# Shaping a nanobody interface for a bacterial DUF1844 protein

The target is a bacterial DUF1844 domain-containing protein: MSDAKNREELPPPGSPPELPTLDFSTFVLSIIGSAYVHLGDAPSPDGREEQNLILAHQDIDLLSLLQEKTKGNLSGDEERLLEQALYDLRMRYLEVSKRS

The starting nanobody, numbered sequentially along its chain: QVQLVESGGGMVQPGGSLRLSCAASGFTFRKYFMSWVRRAPGKGPEWVSTILLGPILTDYADSVKGRFTISRDNAKNTLYLQMNSLKPEDTALYYCAKTEPVPPNVFDYWGQGTQVTVSS

Structure prediction before any mutation:
Amino acid sequence: MSDAKNREELPPPGSPPELPTLDFSTFVLSIIGSAYVHLGDAPSPDGREEQNLILAHQDIDLLSLLQEKTKGNLSGDEERLLEQALYDLRMRYLEVSKRS
Amino acid sequence: QVQLVESGGGMVQPGGSLRLSCAASGFTFRKYFMSWVRRAPGKGPEWVSTILLGPILTDYADSVKGRFTISRDNAKNTLYLQMNSLKPEDTALYYCAKTEPVPPNVFDYWGQGTQVTVSS
Repeated sequence: MSDAKNREELPPPGSPPELPTLDFSTFVLSIIGSAYVHLGDAPSPDGREEQNLILAHQDIDLLSLLQEKTKGNLSGDEERLLEQALYDLRMRYLEVSKRS
Repeated sequence: QVQLVESGGGMVQPGGSLRLSCAASGFTFRKYFMSWVRRAPGKGPEWVSTILLGPILTDYADSVKGRFTISRDNAKNTLYLQMNSLKPEDTALYYCAKTEPVPPNVFDYWGQGTQVTVSS
């Protein structure tokens, strides 16, 4: 299994959208992605499908903590993303955990 | 092998609309995030939008919010970008990209692109 996958070659550099910023949505997307991987709905970066419900639960708890700590400080779009993600991920977690 | 084929580009006047499509094959489409990335003349790549696994889980660059809508049809393995209220600044080659969920905005594969030109 190759671990060199993070040398992604996008078209020539100079794109600020990939730089870390104060962009809340990008931060939230990283946690959402981790949750989908741990639920088994998406493959890990090396293409393997895994399920780790303890870590999925932890990812969802992190999103819930963010929602609480940012209450009153989000744009409408940011608030909707977080709310909708939590709803979807919690439902997926319940569905997946029923099979254990 | 992964294949991504973009279509739907063309020439349009400012204020006009276009709908881009991307036909995907060679991977389990429904299990990946999908993105649109564009490259304007003389510039580097710019992320435009990403759609997650749920149909309403979407994110957009500030420059296109309210004007562009990303969607997907998992049954047809097709990604879409509805572009409204087009501006000359939207002139670019638009690429469909298979997107890693972790880390986000890492693009494994992209197509050859479809040209969008917005001019009077």

All structures and binding outcomes here are computed predictions, and none comes from a laboratory measurement.

## The CDR2 and CDR3 loops

Trial 1. What does Leu53Val do in the binder's CDR2?

Prediction: The change is deleterious, so the starting design remains the template, the best design so far. Leu53 rests against target Tyr36 and Asp41, whereas the valine variant has no reliably modelled pose. Valine is shorter and branches nearer the backbone, so it may fail to reach those partners.

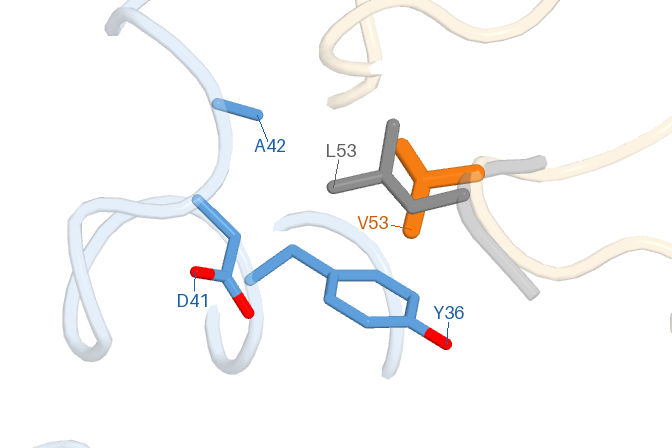
Leu53Val beside target Tyr36, Asp41 and Ala42, with the old side chain gray, the new one orange and target residues blue. In every panel, a dashed line is a polar contact in that particular model; some don't hold up in repeat predictions, and the text doesn't count them.

Trial 2. How does Ile56Arg, also in CDR2, fare?

Prediction: It is beneficial, and Arg56 joins the template. Isoleucine packs against target Gln84; arginine only grazes it, and the binder shifts. No new contact explains the gain, though a polar side chain may suit this spot better than a hydrophobic one.

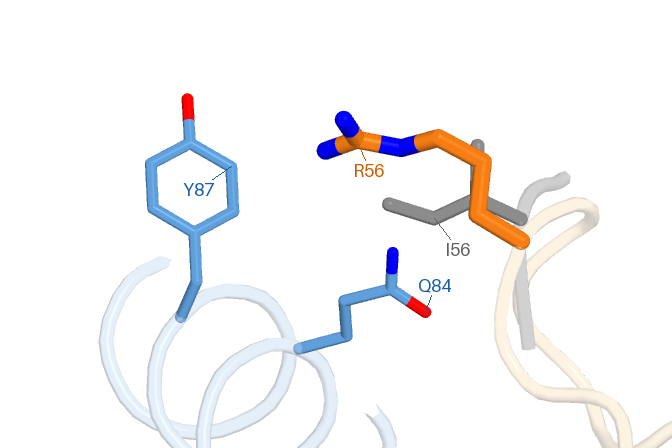
Ile56Arg near target Gln84 and Tyr87.

Trial 3. What follows from Pro101Tyr in CDR3?

Prediction: The effect is deleterious, and proline stays. Pro101 sits against target Gly33 and Ala42. Tyrosine spreads over target Gly33, Ser34, Val37 and Pro45, but the binder's neighbouring Val102 loses touch with Gly33. Proline's compact, rigid ring may shape the loop in a way that matters more than wider coverage.

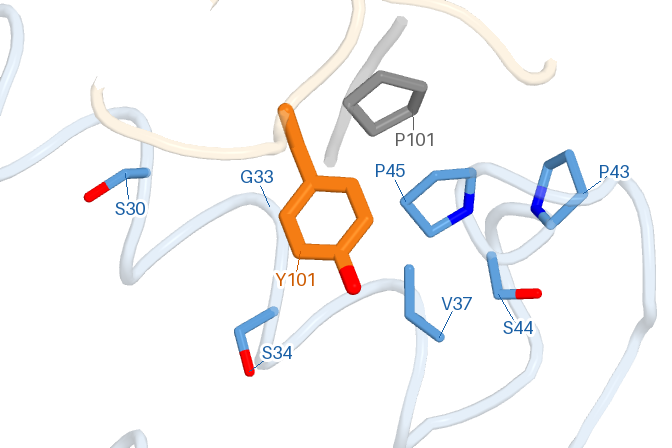
Pro101Tyr with target residues including Gly33, Ser34, Val37 and Pro45.

Trial 4. What does Asn105Leu do further along CDR3?

Prediction: It is neutral and is not carried forward. Asn105 only brushes target Leu19 and Thr26. Leucine settles against target Leu29 as the pose moves, but this hydrophobic pairing brings no net advantage.

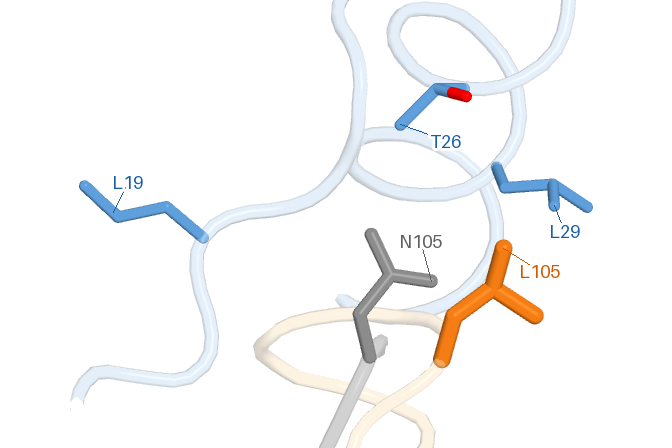
Asn105Leu alongside target Leu19, Thr26 and Leu29.

Trial 5. How does CDR2 take Leu52Phe?

Prediction: The change is deleterious, and the template keeps leucine. Leu52 meets the hydrophobic side chains of target Leu29 and Ile32. With phenylalanine, the binder cannot be placed with confidence, which suggests that a broad, rigid ring fits this patch poorly.

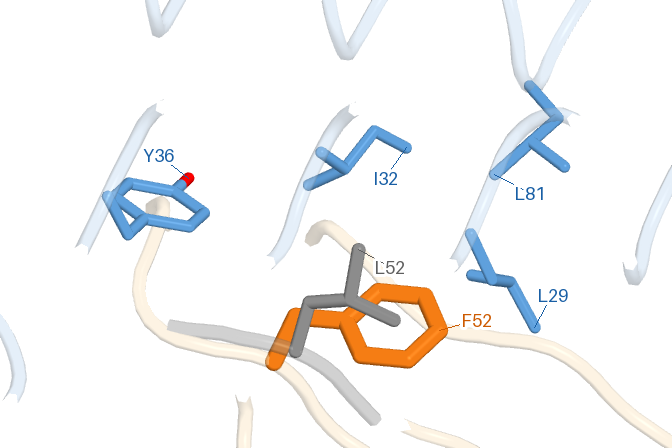
Leu52Phe among target Leu29, Ile32, Tyr36 and Leu81.

Trial 6. What about Asn105Trp in CDR3?

Prediction: Tryptophan is deleterious, so asparagine remains. In place of faint contact with target Leu19 and Thr26, the large ring lies across Thr26, Leu29 and Ser30. The pose shifts, and binder Pro103 also reaches target Ser30. These added contacts do not explain the loss; since leucine is tolerated, tryptophan may be too bulky to fit without a cost.

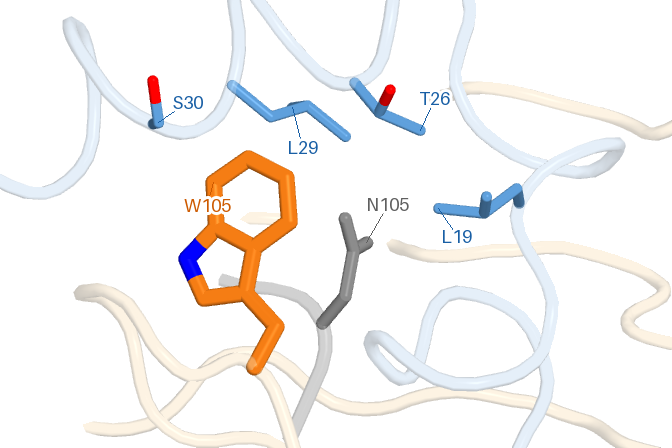
Asn105Trp with target Leu19, Thr26, Leu29 and Ser30.

Trial 7. What comes of adding a hydroxyl in CDR3 with Phe107Tyr?

Prediction: The result is neutral, leaving the template as it is. The ring trades contact with target Leu19 for Pro17 in the same loop, plausibly an even exchange between nonpolar surfaces.

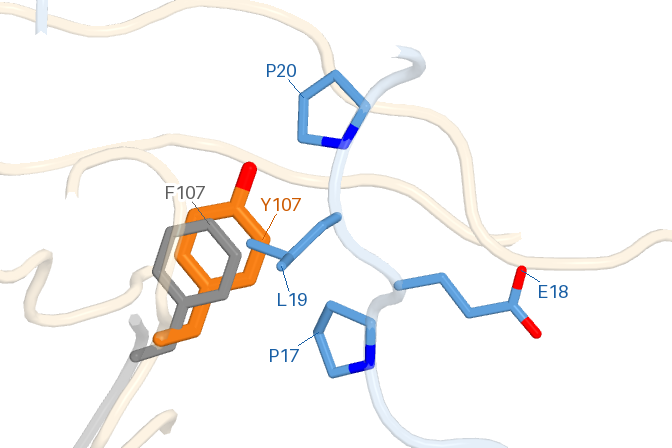
Phe107Tyr beside the target stretch from Pro17 to Pro20.

## CDR1 and CDR3

Trial 8. How does Phe33Tyr/Pro103Tyr, spanning CDR1 and CDR3, fare?

Prediction: The pair is beneficial, and both changes enter the template. Binder Phe33 leans on target Gly33 and Tyr36. Tyr33 packs against target Leu29 and Tyr36 and hydrogen-bonds to the backbone of Leu29 and Gly33. Binder Pro103 has no consistent partner, while Tyr103 reaches target Pro45.

The pose also adjusts. Binder Val102 gives up target Gly33 and forms a backbone hydrogen bond to Ser30, while binder Pro104 and Val106 pick up target Thr26 and Leu19, respectively. Anchoring to the helix backbone is an appealing explanation, but this trial alone cannot divide the credit.

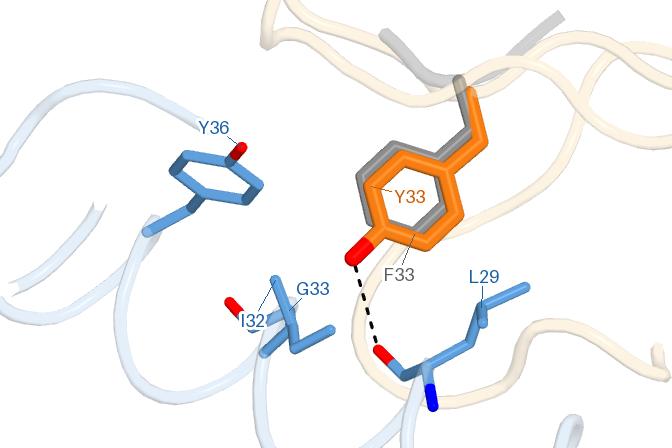
Phe33Tyr with target Leu29, Ile32, Gly33 and Tyr36.

Trial 9. What is the effect of Val106Tyr in CDR3?

Prediction: It is beneficial, and Tyr106 is carried forward. Valine touches target Leu19, whereas tyrosine has no persistent target contact in this model. The contacts therefore leave the improvement unexplained.

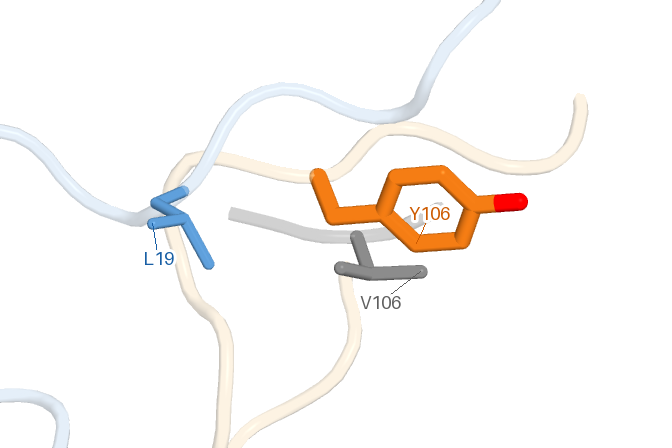
Val106Tyr shown with target Leu19.

Trial 10. What happens with Tyr33Trp in CDR1?

Prediction: The change is strongly deleterious, and tyrosine stays. Tyr33 combines packing against target Leu29 and Tyr36 with hydrogen bonds to the helix backbone; the tryptophan variant yields no dependable pose. Its larger ring probably cannot occupy the same space, and it has no hydroxyl to offer.

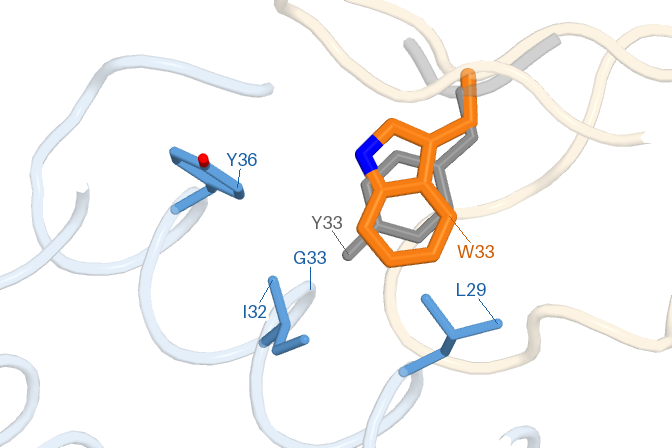
Tyr33Trp beside target Leu29, Ile32, Gly33 and Tyr36.

## Around target Leu29 and Asp88

Trial 11. How does Thr50Met, at the start of CDR2, fare?

Prediction: Methionine is strongly deleterious and is dropped. Thr50 sits against target Leu29. Methionine hardly reaches that residue, and binder Tyr33 loses its packing there too. The longer side chain may disturb the way these neighbours share Leu29.

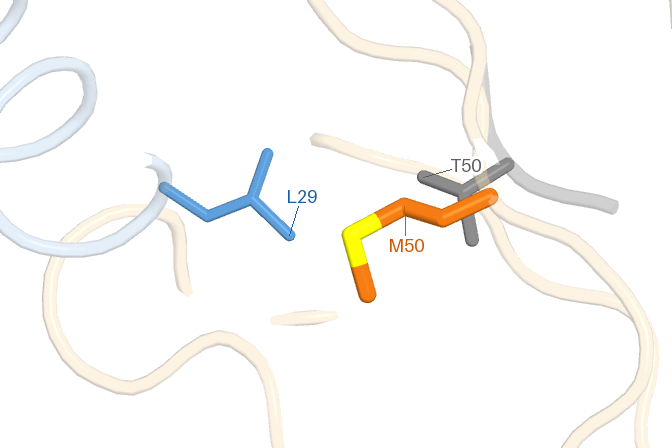
Thr50Met next to target Leu29.

Trial 12. And Thr50Tyr at the same position?

Prediction: This too is strongly deleterious, so Thr50 remains. Tyrosine keeps threonine's contact with target Leu29, but binder Tyr33 again stops packing on it. Binder Asp59 also comes close to target Asp77, pairing negative charges. Both replacements suggest that position 50 must be small enough to leave room for Tyr33.

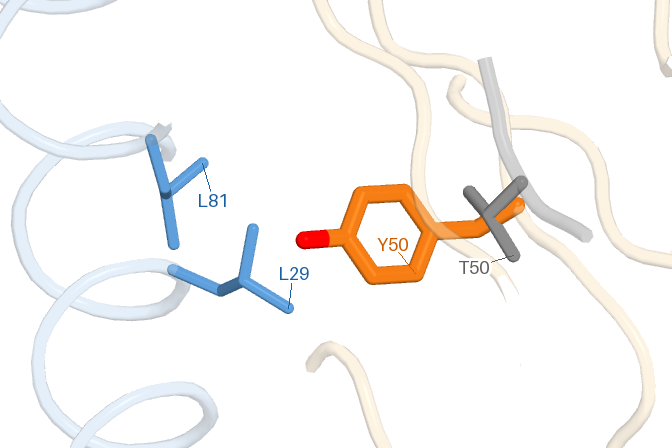
Thr50Tyr with target Leu29 and Leu81.

Trial 13. What does Gly54Ser do in CDR2?

Prediction: Serine is beneficial and becomes part of the template. Glycine's backbone hydrogen bond to target Tyr36 gives way to a hydrogen bond from serine to target Asp88. A small hydroxyl is a natural partner for a carboxylate, which may account for the gain.

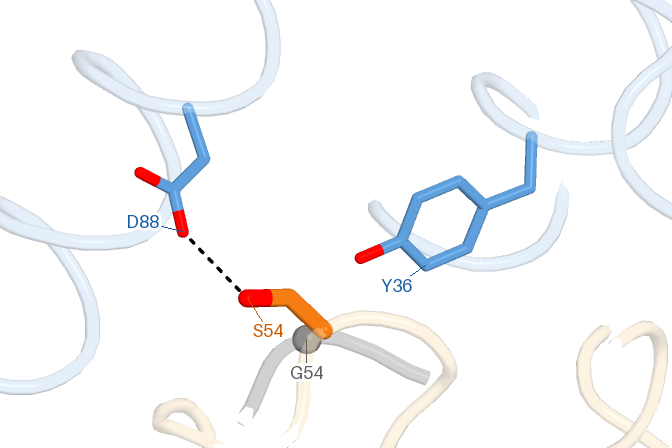
Gly54Ser with target Tyr36 and Asp88.

Trial 14. What comes of removing a CDR2 charge with Arg56Asn?

Prediction: The change is neutral, and arginine is retained. In the current template, Arg56 forms a salt bridge with target Asp88. Asparagine only skims Gln84 and Asp88, the pose moves, and binder Trp110 loses target Pro12. The salt bridge thus appears dispensable, and polarity may matter more here than charge.

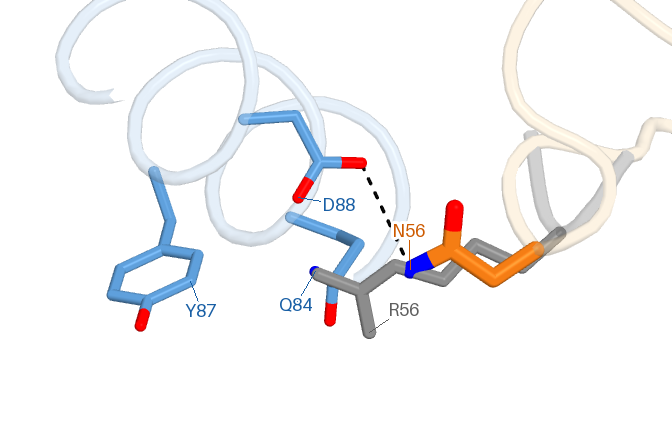
Arg56Asn near target Gln84, Tyr87 and Asp88.

## Along the target helix from Thr26 to Tyr36

Trial 15. How does Leu53Met/Pro104Val, across CDR2 and CDR3, fare?

Prediction: Together the changes are strongly deleterious, and neither is kept. Met53 retains leucine's contacts with target Tyr36 and Asp41 and adds Ala42. Val104 holds target Thr26 and Leu29 but lacks proline's contact with Ser30. Elsewhere, binder Thr50 parts from target Leu29, and binder Leu52 from target Tyr36. The fit along the helix seems to loosen, though neither change can be singled out as the cause.

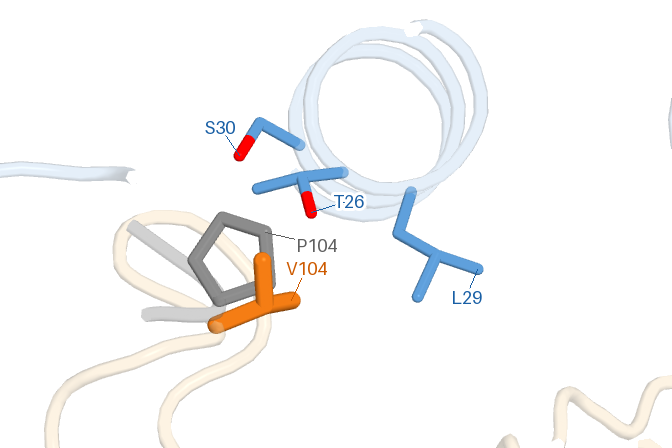
Pro104Val beside target Thr26, Leu29 and Ser30.

Trial 16. What does the isomer swap Leu52Ile do in CDR2?

Prediction: It is deleterious, so leucine stays. Both side chains touch target Leu29, Ile32 and Tyr36, and the differences lie elsewhere. Binder Ser54 loses its hydrogen bond to target Asp88, binder Leu57 and Trp110 lose target Ala85 and Pro12, respectively, and binder Asp59 approaches the like-charged target Asp23. Branching closer to the backbone may nudge the surrounding interface out of place.

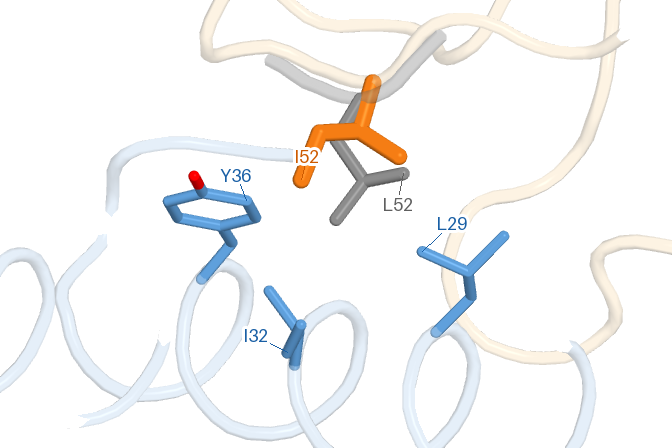
Leu52Ile among target Leu29, Ile32 and Tyr36.

Trial 17. What follows from Tyr33Val in CDR1?

Prediction: The effect is strongly deleterious, and the template is unchanged. Valine makes no lasting target contact, giving up tyrosine's hydrogen bonds and its packing against target Leu29 and Tyr36. Binder Thr50 and Trp110 also lose target Leu29 and Pro12, respectively. A backbone hydrogen bond from binder Ser54 to target Tyr36 and contact between binder Pro101 and target Ala42 do not compensate. Valine is probably too short to span the gap.

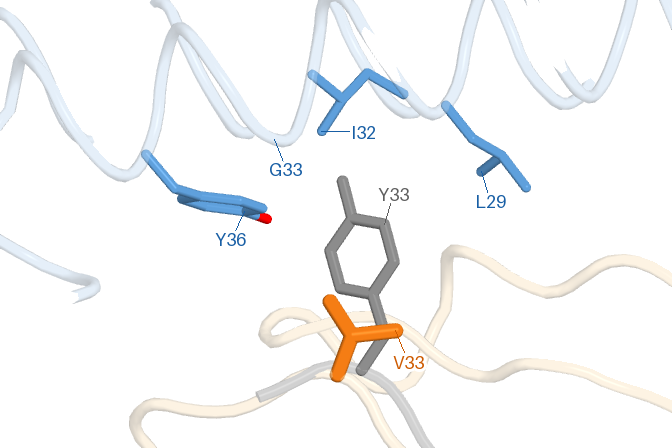
Tyr33Val with target Leu29, Ile32, Gly33 and Tyr36.

Trial 18. What does Tyr33Phe do at the same site?

Prediction: Phenylalanine is deleterious, and Tyr33 is kept. The ring lies against target Gly33 and Tyr36, but the hydrogen bonds to the helix backbone and the packing on Leu29 are gone. The pose shifts, and binder Leu52 loses target Tyr36. Because Tyr103 remains in place, this trial isolates the Tyr33 hydroxyl and supports a contribution of its own.

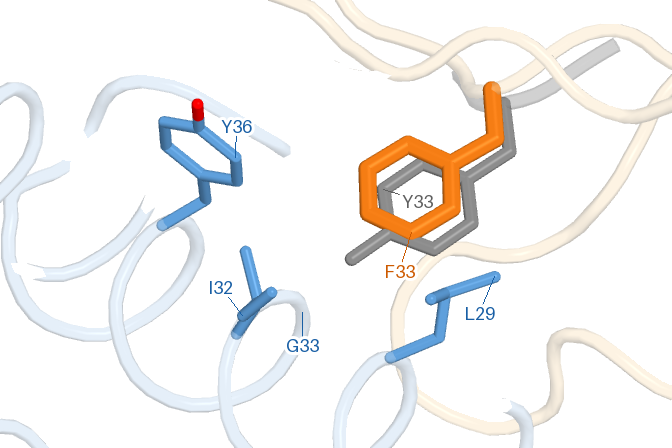
Tyr33Phe alongside target Leu29, Ile32, Gly33 and Tyr36.

## The whole interface

The best design carries Phe33Tyr/Gly54Ser/Ile56Arg/Pro103Tyr/Val106Tyr, a combination predicted to be strongly beneficial relative to the start.

Its sequence is: QVQLVESGGGMVQPGGSLRLSCAASGFTFRKYYMSWVRRAPGKGPEWVSTILLSPRLTDYADSVKGRFTISRDNAKNTLYLQMNSLKPEDTALYYCAKTEPVYPNYFDYWGQGTQVTVSS

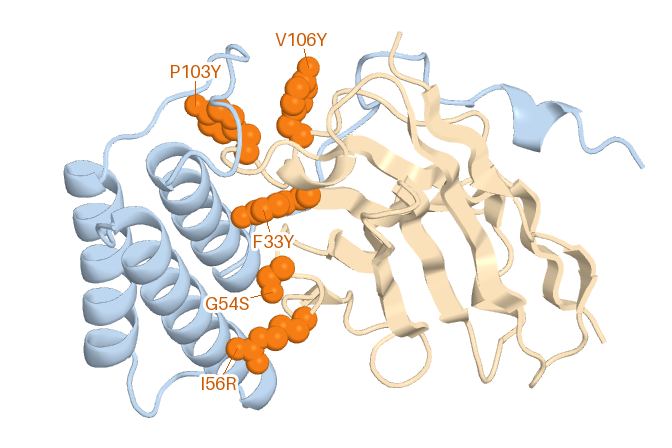
The final complex, with the target pale blue, the binder pale orange and the side chains that differ from the start as orange spheres.

The predictions favor a binder that fits closely along the target helix bearing Leu29, Ile32, Gly33 and Tyr36. Binder position 33 does best with tyrosine, whose ring packs against the helix while its hydroxyl bonds to the backbone. Around it, the preferred residues are a small threonine at 50, leucines at 52 and 53, and proline at 101. Pro104 also lies on this helix, although it is replaced only as part of a pair.

Near target Asp88, the predictions favor polar side chains: a small hydrogen-bond donor at binder position 54, and arginine or asparagine at 56. In CDR3, Tyr103 rests on target Pro45, with its separate value unknown. Tyrosine is favored at 106 and touches target Pro16 in the final model, where framework Trp110 also lies along the target's proline-rich loop. Positions 105 and 107 allow some latitude, accepting leucine and tyrosine, respectively.

The changes to avoid, by these predictions, are bulk at 50, aromatic rings at 52 or 101, tryptophan at 33 or 105, branching near the backbone at 33, 52 or 53, and loss of the Tyr33 hydroxyl. Bringing binder Asp59 near a target aspartate also accompanies poorer designs. Touching more of the target is not enough: the modelled interface tends to favor side chains that leave their neighbours well seated.